# Side-chain edits in a minibinder against a Sebaldella DUF4252 protein

The target was a DUF4252 domain-containing protein from Sebaldella, possibly a single domain of it.

Target sequence: MKKILLVFLFMSLAAFSRGTFTDLKWGDNPDAVVGVLGKADEIDGNEMVYNQLKFLDITFDKLFLGFSGNKLVYWGGVSNVNLEEFKGLAYYFRDKYTANFDTVESDSLIVFKSVSKNNTVLFMIDKSTVNNDSFNIVISDMTEDGMKFIDSVAKSRGQ

Starting binder sequence: MSRRLSPRDLFRLALYYVAFPDEEIEVLARDGRRIRRVKFRGDDEEPLFDYVEDVLDDALRRRR

Every structure and binding outcome here came from computation rather than experiment.

## Alanine 59 to methionine and arginine 64 to asparagine

These edits near the binder's C-terminus rendered it less sticky in the prediction, and were dropped. Met59 kept alanine's contact with target Lys127 and added Val130, while Asn64 lost arginine's faint touch on target Asn132. The contacts did not explain the decline.

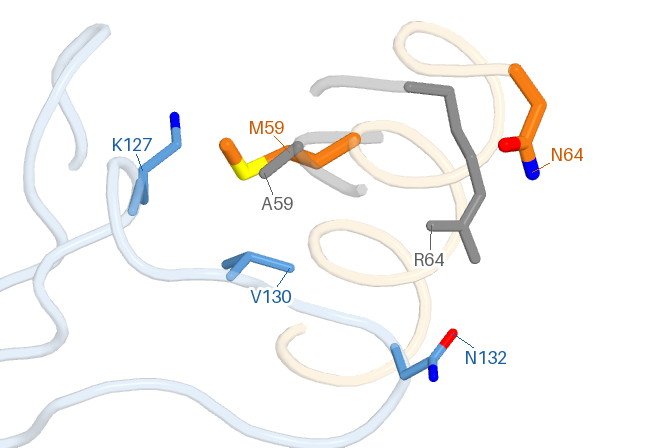
Alanine 59 to methionine and arginine 64 to asparagine near target Lys127, Val130 and Asn132, with old side chains gray, new ones orange and target residues blue. These views use one predicted model apiece and draw its polar contacts as dashes; only those that persist from model to model count as bonds in the text.

## Proline 21 to isoleucine

The predicted change in binding for this second-helix edit was a large increase. Proline had no steady partner, whereas isoleucine rested against target Val104 and Lys113, and the backbone of binder Val18 gained a hydrogen bond to Lys113. The branched hydrocarbon probably covered surface that proline could not reach. This became the best design so far.

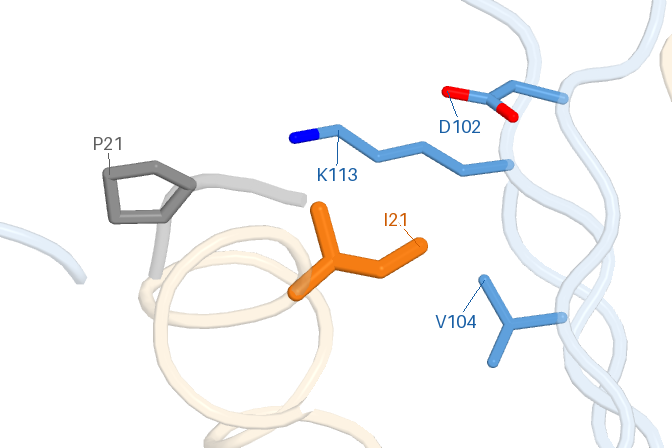
Proline 21 to isoleucine near target Asp102, Val104 and Lys113, with the old binder laid onto the new pose.

## Glutamate 46 to glycine

The model suggested that this third-helix edit left affinity about where it was. Glutamate had only grazed target Tyr91, so there was apparently little to lose when glycine made no lasting contact. The edit was not kept.

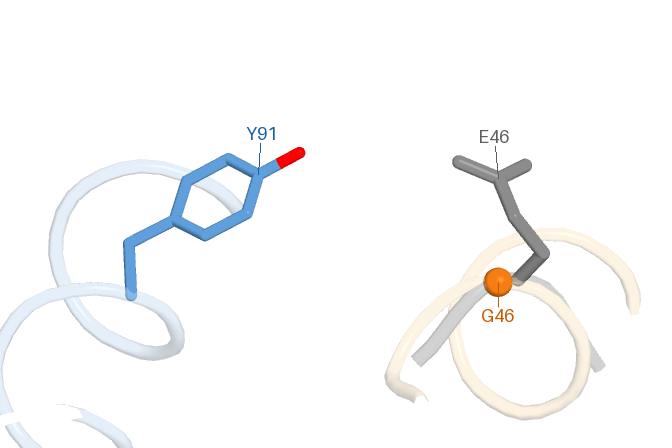
Glutamate 46 to glycine near target Tyr91.

## Lysine 39 to arginine

With this edit in the binder's strand, predicted binding stayed put. Lysine's salt bridge with target Asp102 gave way to a glancing contact with Phe101, suggesting that the ion pair contributed little. Lysine was retained.

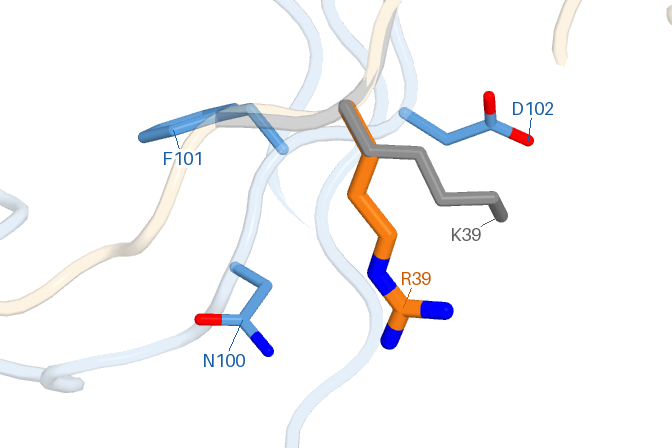
Lysine 39 to arginine near target Asn100, Phe101 and Asp102.

## Tyrosine 51 to histidine

This third-helix edit made the modelled binder far less sticky, and was discarded. Histidine preserved the hydrogen bond to target Glu105 and added contacts with Ile110 and Phe112. However, binder Arg36 and Val38 lost their backbone hydrogen bonds to target Glu105 and Thr103. The local gain seemed to come at the expense of pairing between the two proteins' strands.

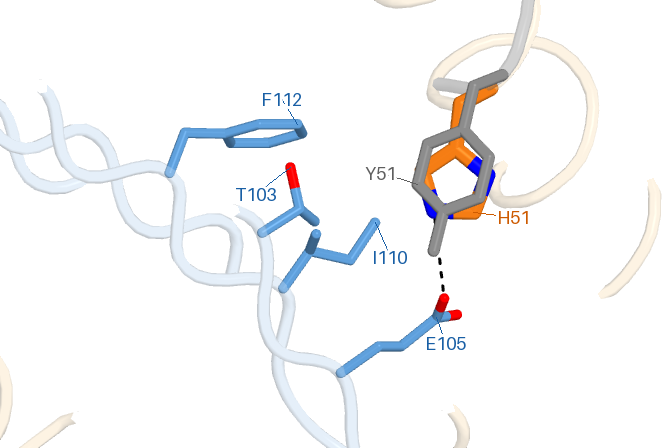
Tyrosine 51 to histidine near target Thr103, Glu105, Ile110 and Phe112.

## Leucine 15 to glutamate, leucine 48 to aspartate, phenylalanine 49 to glutamine and valine 52 to aspartate

Together these edits brought a large decrease in predicted binding, and none was kept. Leu15, in the first helix, had touched target Ile150, while the three third-helix residues had covered target Phe86, Lys87, Ala90, Tyr91 and Phe112. The new complex could not be placed reliably. Burying polar and charged groups against such largely nonpolar surfaces was probably too costly, though no single edit could be blamed.

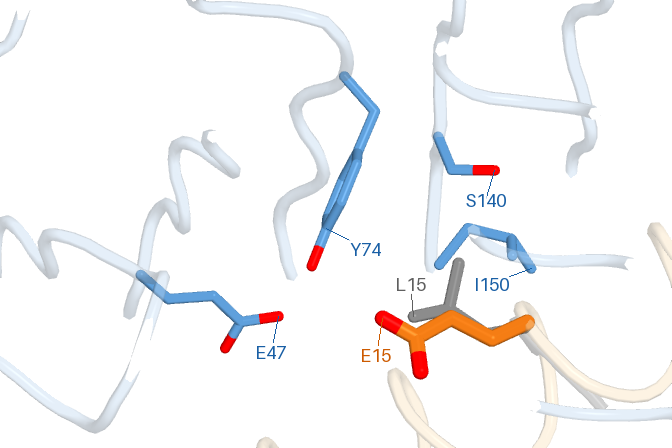
Leucine 15 to glutamate near target Glu47, Tyr74, Ser140 and Ile150.

## Arginine 33 to glutamate

The model put affinity higher than before for this loop edit. Arginine had formed a salt bridge with target Asp107. Glutamate instead hydrogen-bonded to Ser106, Ser108 and the backbone of Asp107 and Ser108, and binder Arg34 gained backbone bonds to Asp107. This network apparently outweighed the repulsion between two neighboring acids. The design became the best so far.

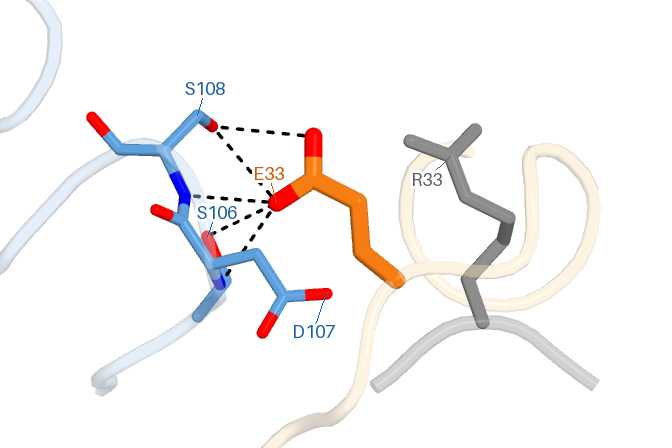
Arginine 33 to glutamate near target Ser106, Asp107 and Ser108.

## Leucine 5 to arginine and valine 18 to methionine

With both edits made, computed binding went up, and both were carried forward. Neither residue at loop position 5 had a steady partner in this comparison. In the first helix, Met18 kept valine's backbone bond to target Lys113 and its contacts with Leu122 and Met142, exchanging Met147 for Thr120 and Ser140. The longer, flexible chain may have fitted better, but the edits were not tested separately.

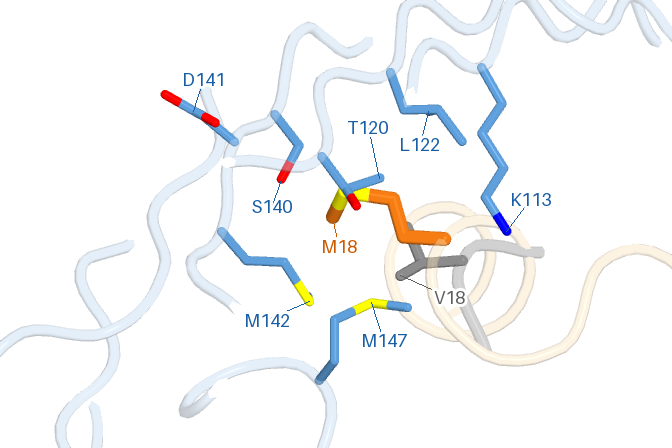
Valine 18 to methionine near target Lys113, Thr120, Leu122, Ser140, Asp141, Met142 and Met147.

## Methionine 18 to aspartate

This edit rendered the binder much less sticky in the prediction. Aspartate formed a salt bridge with target Lys113 but gave up the backbone bond and all of methionine's packing, and binder Tyr17 lost target Leu109 and Met124. An ion pair seemed a poor substitute for nonpolar coverage here, so methionine stayed.

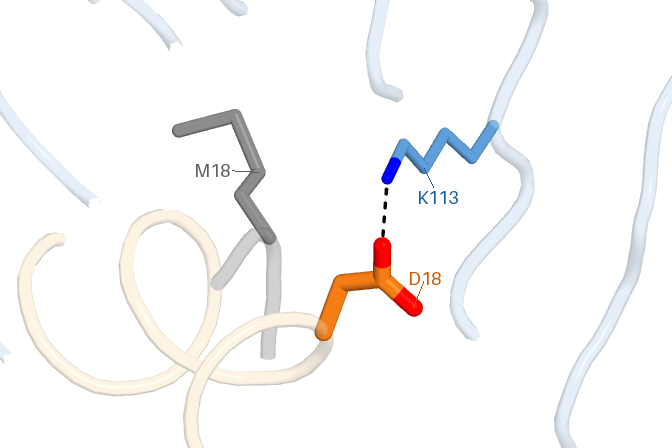
Methionine 18 to aspartate near target Lys113, with the old binder laid onto the new pose.

## Arginine 3 to leucine

The expected change in binding was essentially none. Neither side chain in this N-terminal loop engaged the target steadily, which probably explained the indifference. The edit was not kept.

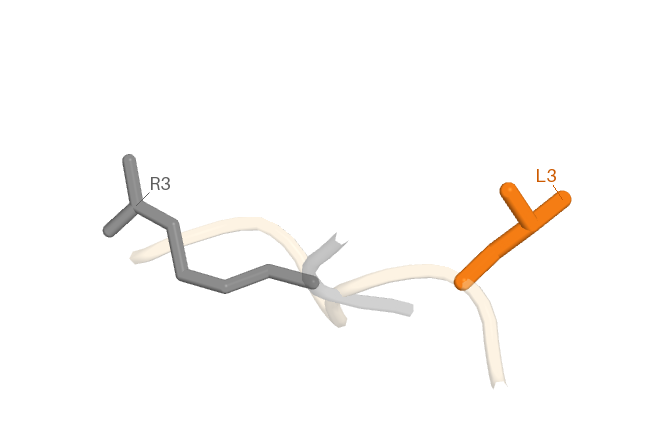
Arginine 3 to leucine, with the old binder laid onto the new pose and no target residue close enough to draw.

## Leucine 13 to glutamine

The model suggested that this first-helix edit left affinity roughly unchanged. Glutamine held on to target Met124 but lost Leu109, while binder Tyr16 gained a hydrogen bond to target Arg157. The position appeared to tolerate a neutral polar group, but leucine was retained.

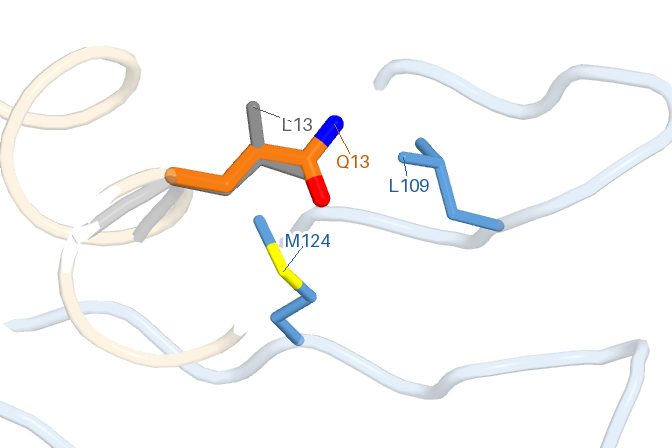
Leucine 13 to glutamine near target Leu109 and Met124.

## Arginine 12 to tyrosine, tyrosine 17 to phenylalanine, arginine 36 to aspartate and glycine 42 to alanine

When these edits were combined, predicted binding rose, giving a new best design so far. In the first helix, Tyr12 replaced a salt bridge to target Glu47 with a hydrogen bond and packing. Phe17 kept tyrosine's contacts with target Leu109, Val111 and Met124, a nonpolar patch with little apparent use for a hydroxyl.

In the strand, Asp36 preserved the backbone bond to target Glu105 despite their like charges, and binder Arg34 gained a salt bridge to that glutamate. In the following loop, Ala42 traded a backbone bond to target Ala99 for one to Asn100 and leaned on Tyr97 and Thr98. The gain could not be assigned to any one edit.

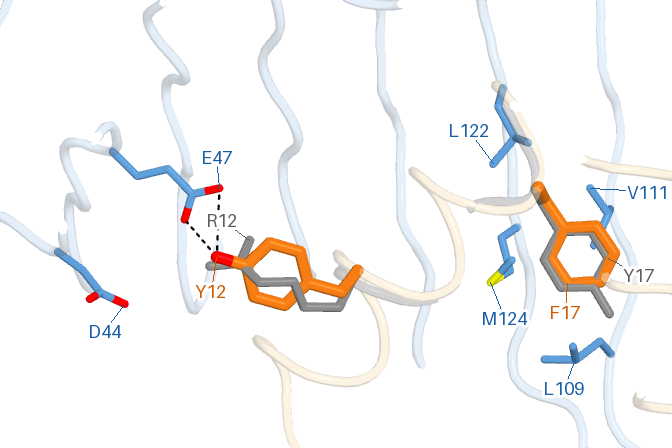
Tyrosine 17 to phenylalanine and arginine 12 to tyrosine near target Asp44, Glu47, Leu109, Val111, Leu122 and Met124.

## Phenylalanine 17 to leucine and phenylalanine 49 to tyrosine

This pair left the modelled binder far less sticky, and was dropped. Leu17 kept only target Met124, losing Leu109 and Val111. Tyr49 kept only target Lys87, losing Phe86, Ala90 and Tyr91. Leucine may have been too small and tyrosine's hydroxyl hard to accommodate; either could have caused the decline.

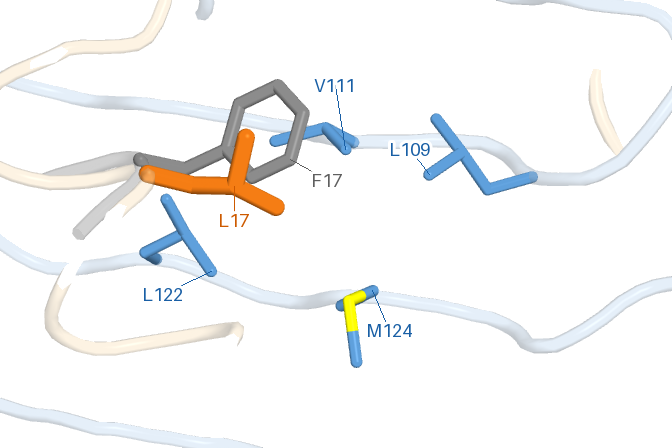
Phenylalanine 17 to leucine near target Leu109, Val111, Leu122 and Met124.

## Aspartate 36 to proline

The computed effect on binding was a large decrease. Proline removed the charge repulsion and still touched target Glu105, but the backbone hydrogen bond disappeared, as did binder Glu33's hold on target Ser106. Lacking an amide hydrogen and constrained by its ring, proline probably disrupted the strand pairing. Aspartate stayed.

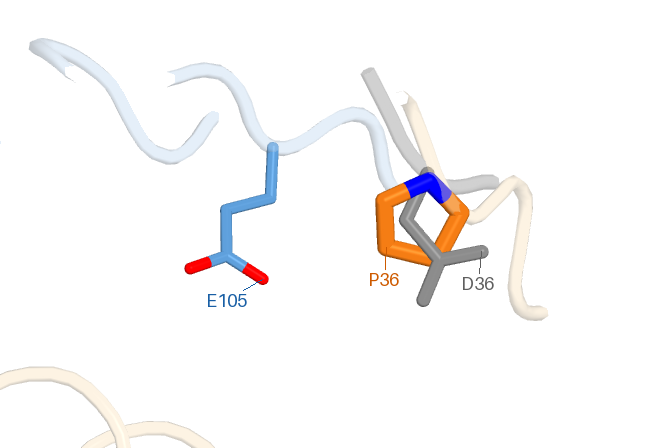
Aspartate 36 to proline beside target Glu105.

## Alanine 14 to lysine and aspartate 36 to glutamate

The model placed affinity far lower than before, and neither edit was kept. Glu36 reproduced aspartate's backbone bond and charge repulsion with target Glu105. Lys14, in the first helix, kept target Met124 but lost Val138, while binder Pro7 and Leu10 lost target Val78 and Met124, respectively. A long, charged chain in alanine's small nonpolar site seemed the likelier cause, though it was not tested alone.

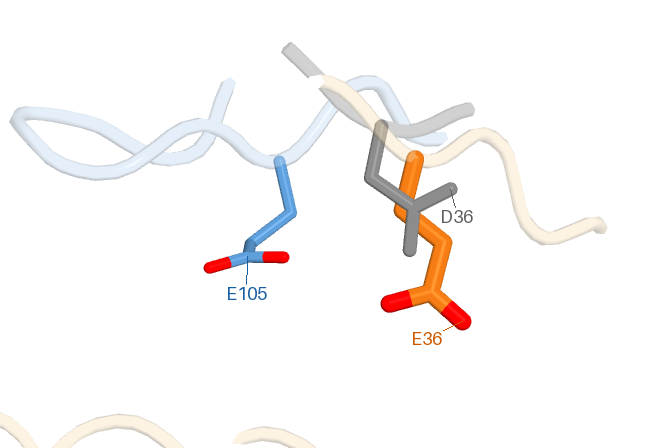
Aspartate 36 to glutamate beside target Glu105.

## Arginine 5 to glutamine

With this edit, predicted binding went down. In the best design so far, Arg5 had come to form a salt bridge with target Asp126, whereas neutral glutamine found no steady partner. Binder Glu45 also lost its links to target Arg94 and Tyr97. The positive charge appeared useful, and arginine was retained.

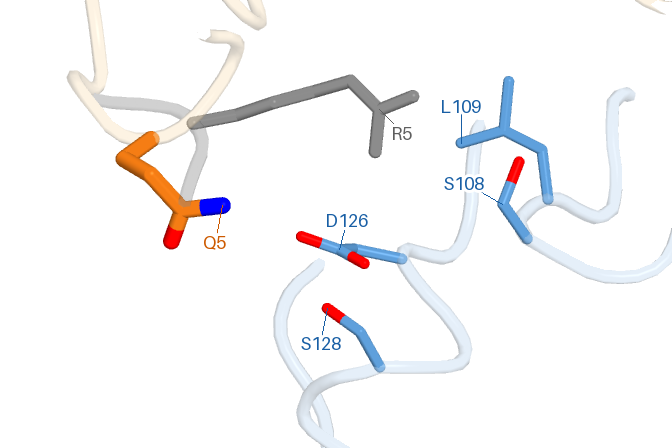
Arginine 5 to glutamine near target Ser108, Leu109, Asp126 and Ser128.

## Phenylalanine 11 to methionine, leucine 13 to methionine, phenylalanine 17 to isoleucine and tyrosine 51 to lysine

These edits rendered the binder less sticky in the model, and were discarded. Met11 kept target Phe64, Tyr74 and Gly76 but lost Trp75, and Met13 matched leucine's contacts. Ile17 held target Val111 but exchanged Leu109 and Met124 for Leu122. Lys51 formed a salt bridge with target Glu105, while binder Arg34 lost its own. Removing three aromatic rings may have weakened the packing, but their separate effects were unknown.

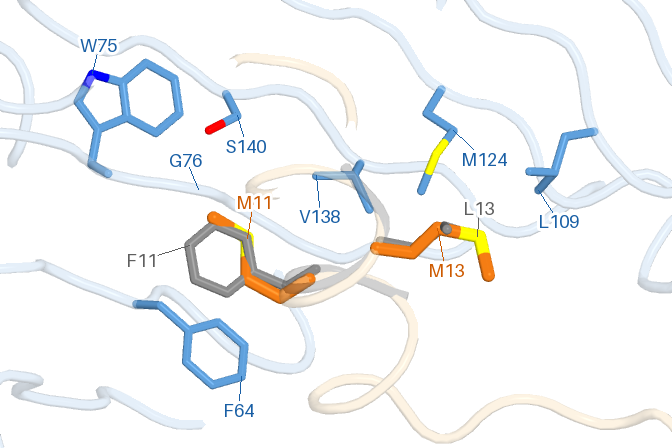
Phenylalanine 11 to methionine and leucine 13 to methionine near target Phe64, Trp75, Gly76, Leu109, Met124, Val138 and Ser140.

## Arginine 8 to methionine, alanine 14 to methionine, isoleucine 35 to asparagine and glutamate 45 to threonine

The predicted change was a large decrease, and the set was dropped. Met8, in the first helix, lost arginine's salt bridges with target Glu42 and Asp44. Thr45, in the third, merely touched target Arg94, with which glutamate had formed a salt bridge. Asn35 lost only faint strand contacts. Met14 reached target Gly76 and Ser140 while binder Phe11 lost Trp75 and Gly76, suggesting crowding. Lost charge pairing and added bulk could both have contributed.

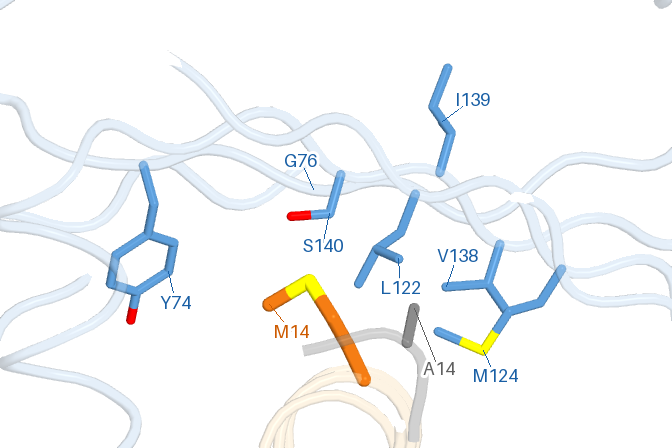
Alanine 14 to methionine near target Tyr74, Gly76, Leu122, Met124, Val138, Ile139 and Ser140.

## Leucine 60 to arginine

The model suggested that this edit, late in the third helix, left affinity about where it was. Both side chains lay against target Asn131 and Asn132, a polar loop that apparently accepted either. Leucine was retained.

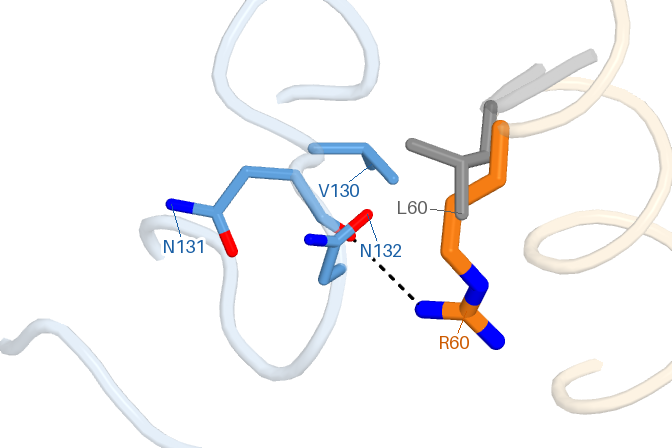
Leucine 60 to arginine near target Val130, Asn131 and Asn132.

## The best design overall

The best design was the one completed by the edits at positions 12, 17, 36 and 42. It carried Arg5, Tyr12, Phe17, Met18, Ile21, Glu33, Asp36 and Ala42, had a confidently modelled interface, and was predicted to bind far better than the start.

Final binder sequence: MSRRRSPRDLFYLALYFMAFIDEEIEVLARDGERIDRVKFRADDEEPLFDYVEDVLDDALRRRR

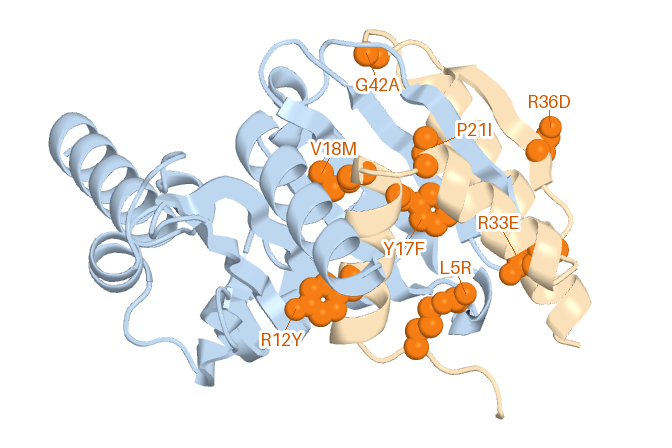
The whole final complex, with the target pale blue, the binder pale orange and the side chains that differ from the start as orange spheres.

## What the predictions favored against this target

The predictions favored a nonpolar first helix laid across the target's strands, with binder Phe11 against target Phe64 and Tyr74, Phe17 against Leu109, Val111 and Met124, and Met18 against Leu122 and Met142. A small residue appeared to suit binder position 14, and isoleucine at 21 gave the clearest single gain. In the third helix, binder Leu48, Phe49, Tyr51 and Val52 covered the region around target Phe86, Tyr91 and Phe112. Much of the evidence for these preferences came from combined edits.

The predictions also favored intact backbone pairing of binder positions 36, 38 and 40 with target Glu105, Thr103 and Phe101. Glutamate at binder position 33 suited the target's Ser106–Ser108 loop, and arginine at 5 suited target Asp126. Binder Arg8 and Glu45 supplied further salt bridges, although neither was tested alone.

The edits to avoid, by these predictions, were aspartate at binder position 18, proline at 36, histidine at 51 and, less certainly, long chains at 14 or polar groups across the nonpolar face. Positions 3, 13, 39, 46 and 60 tolerated the single edits tried. A new salt bridge or extra contact generally did not pay when packing or strand pairing was lost with it.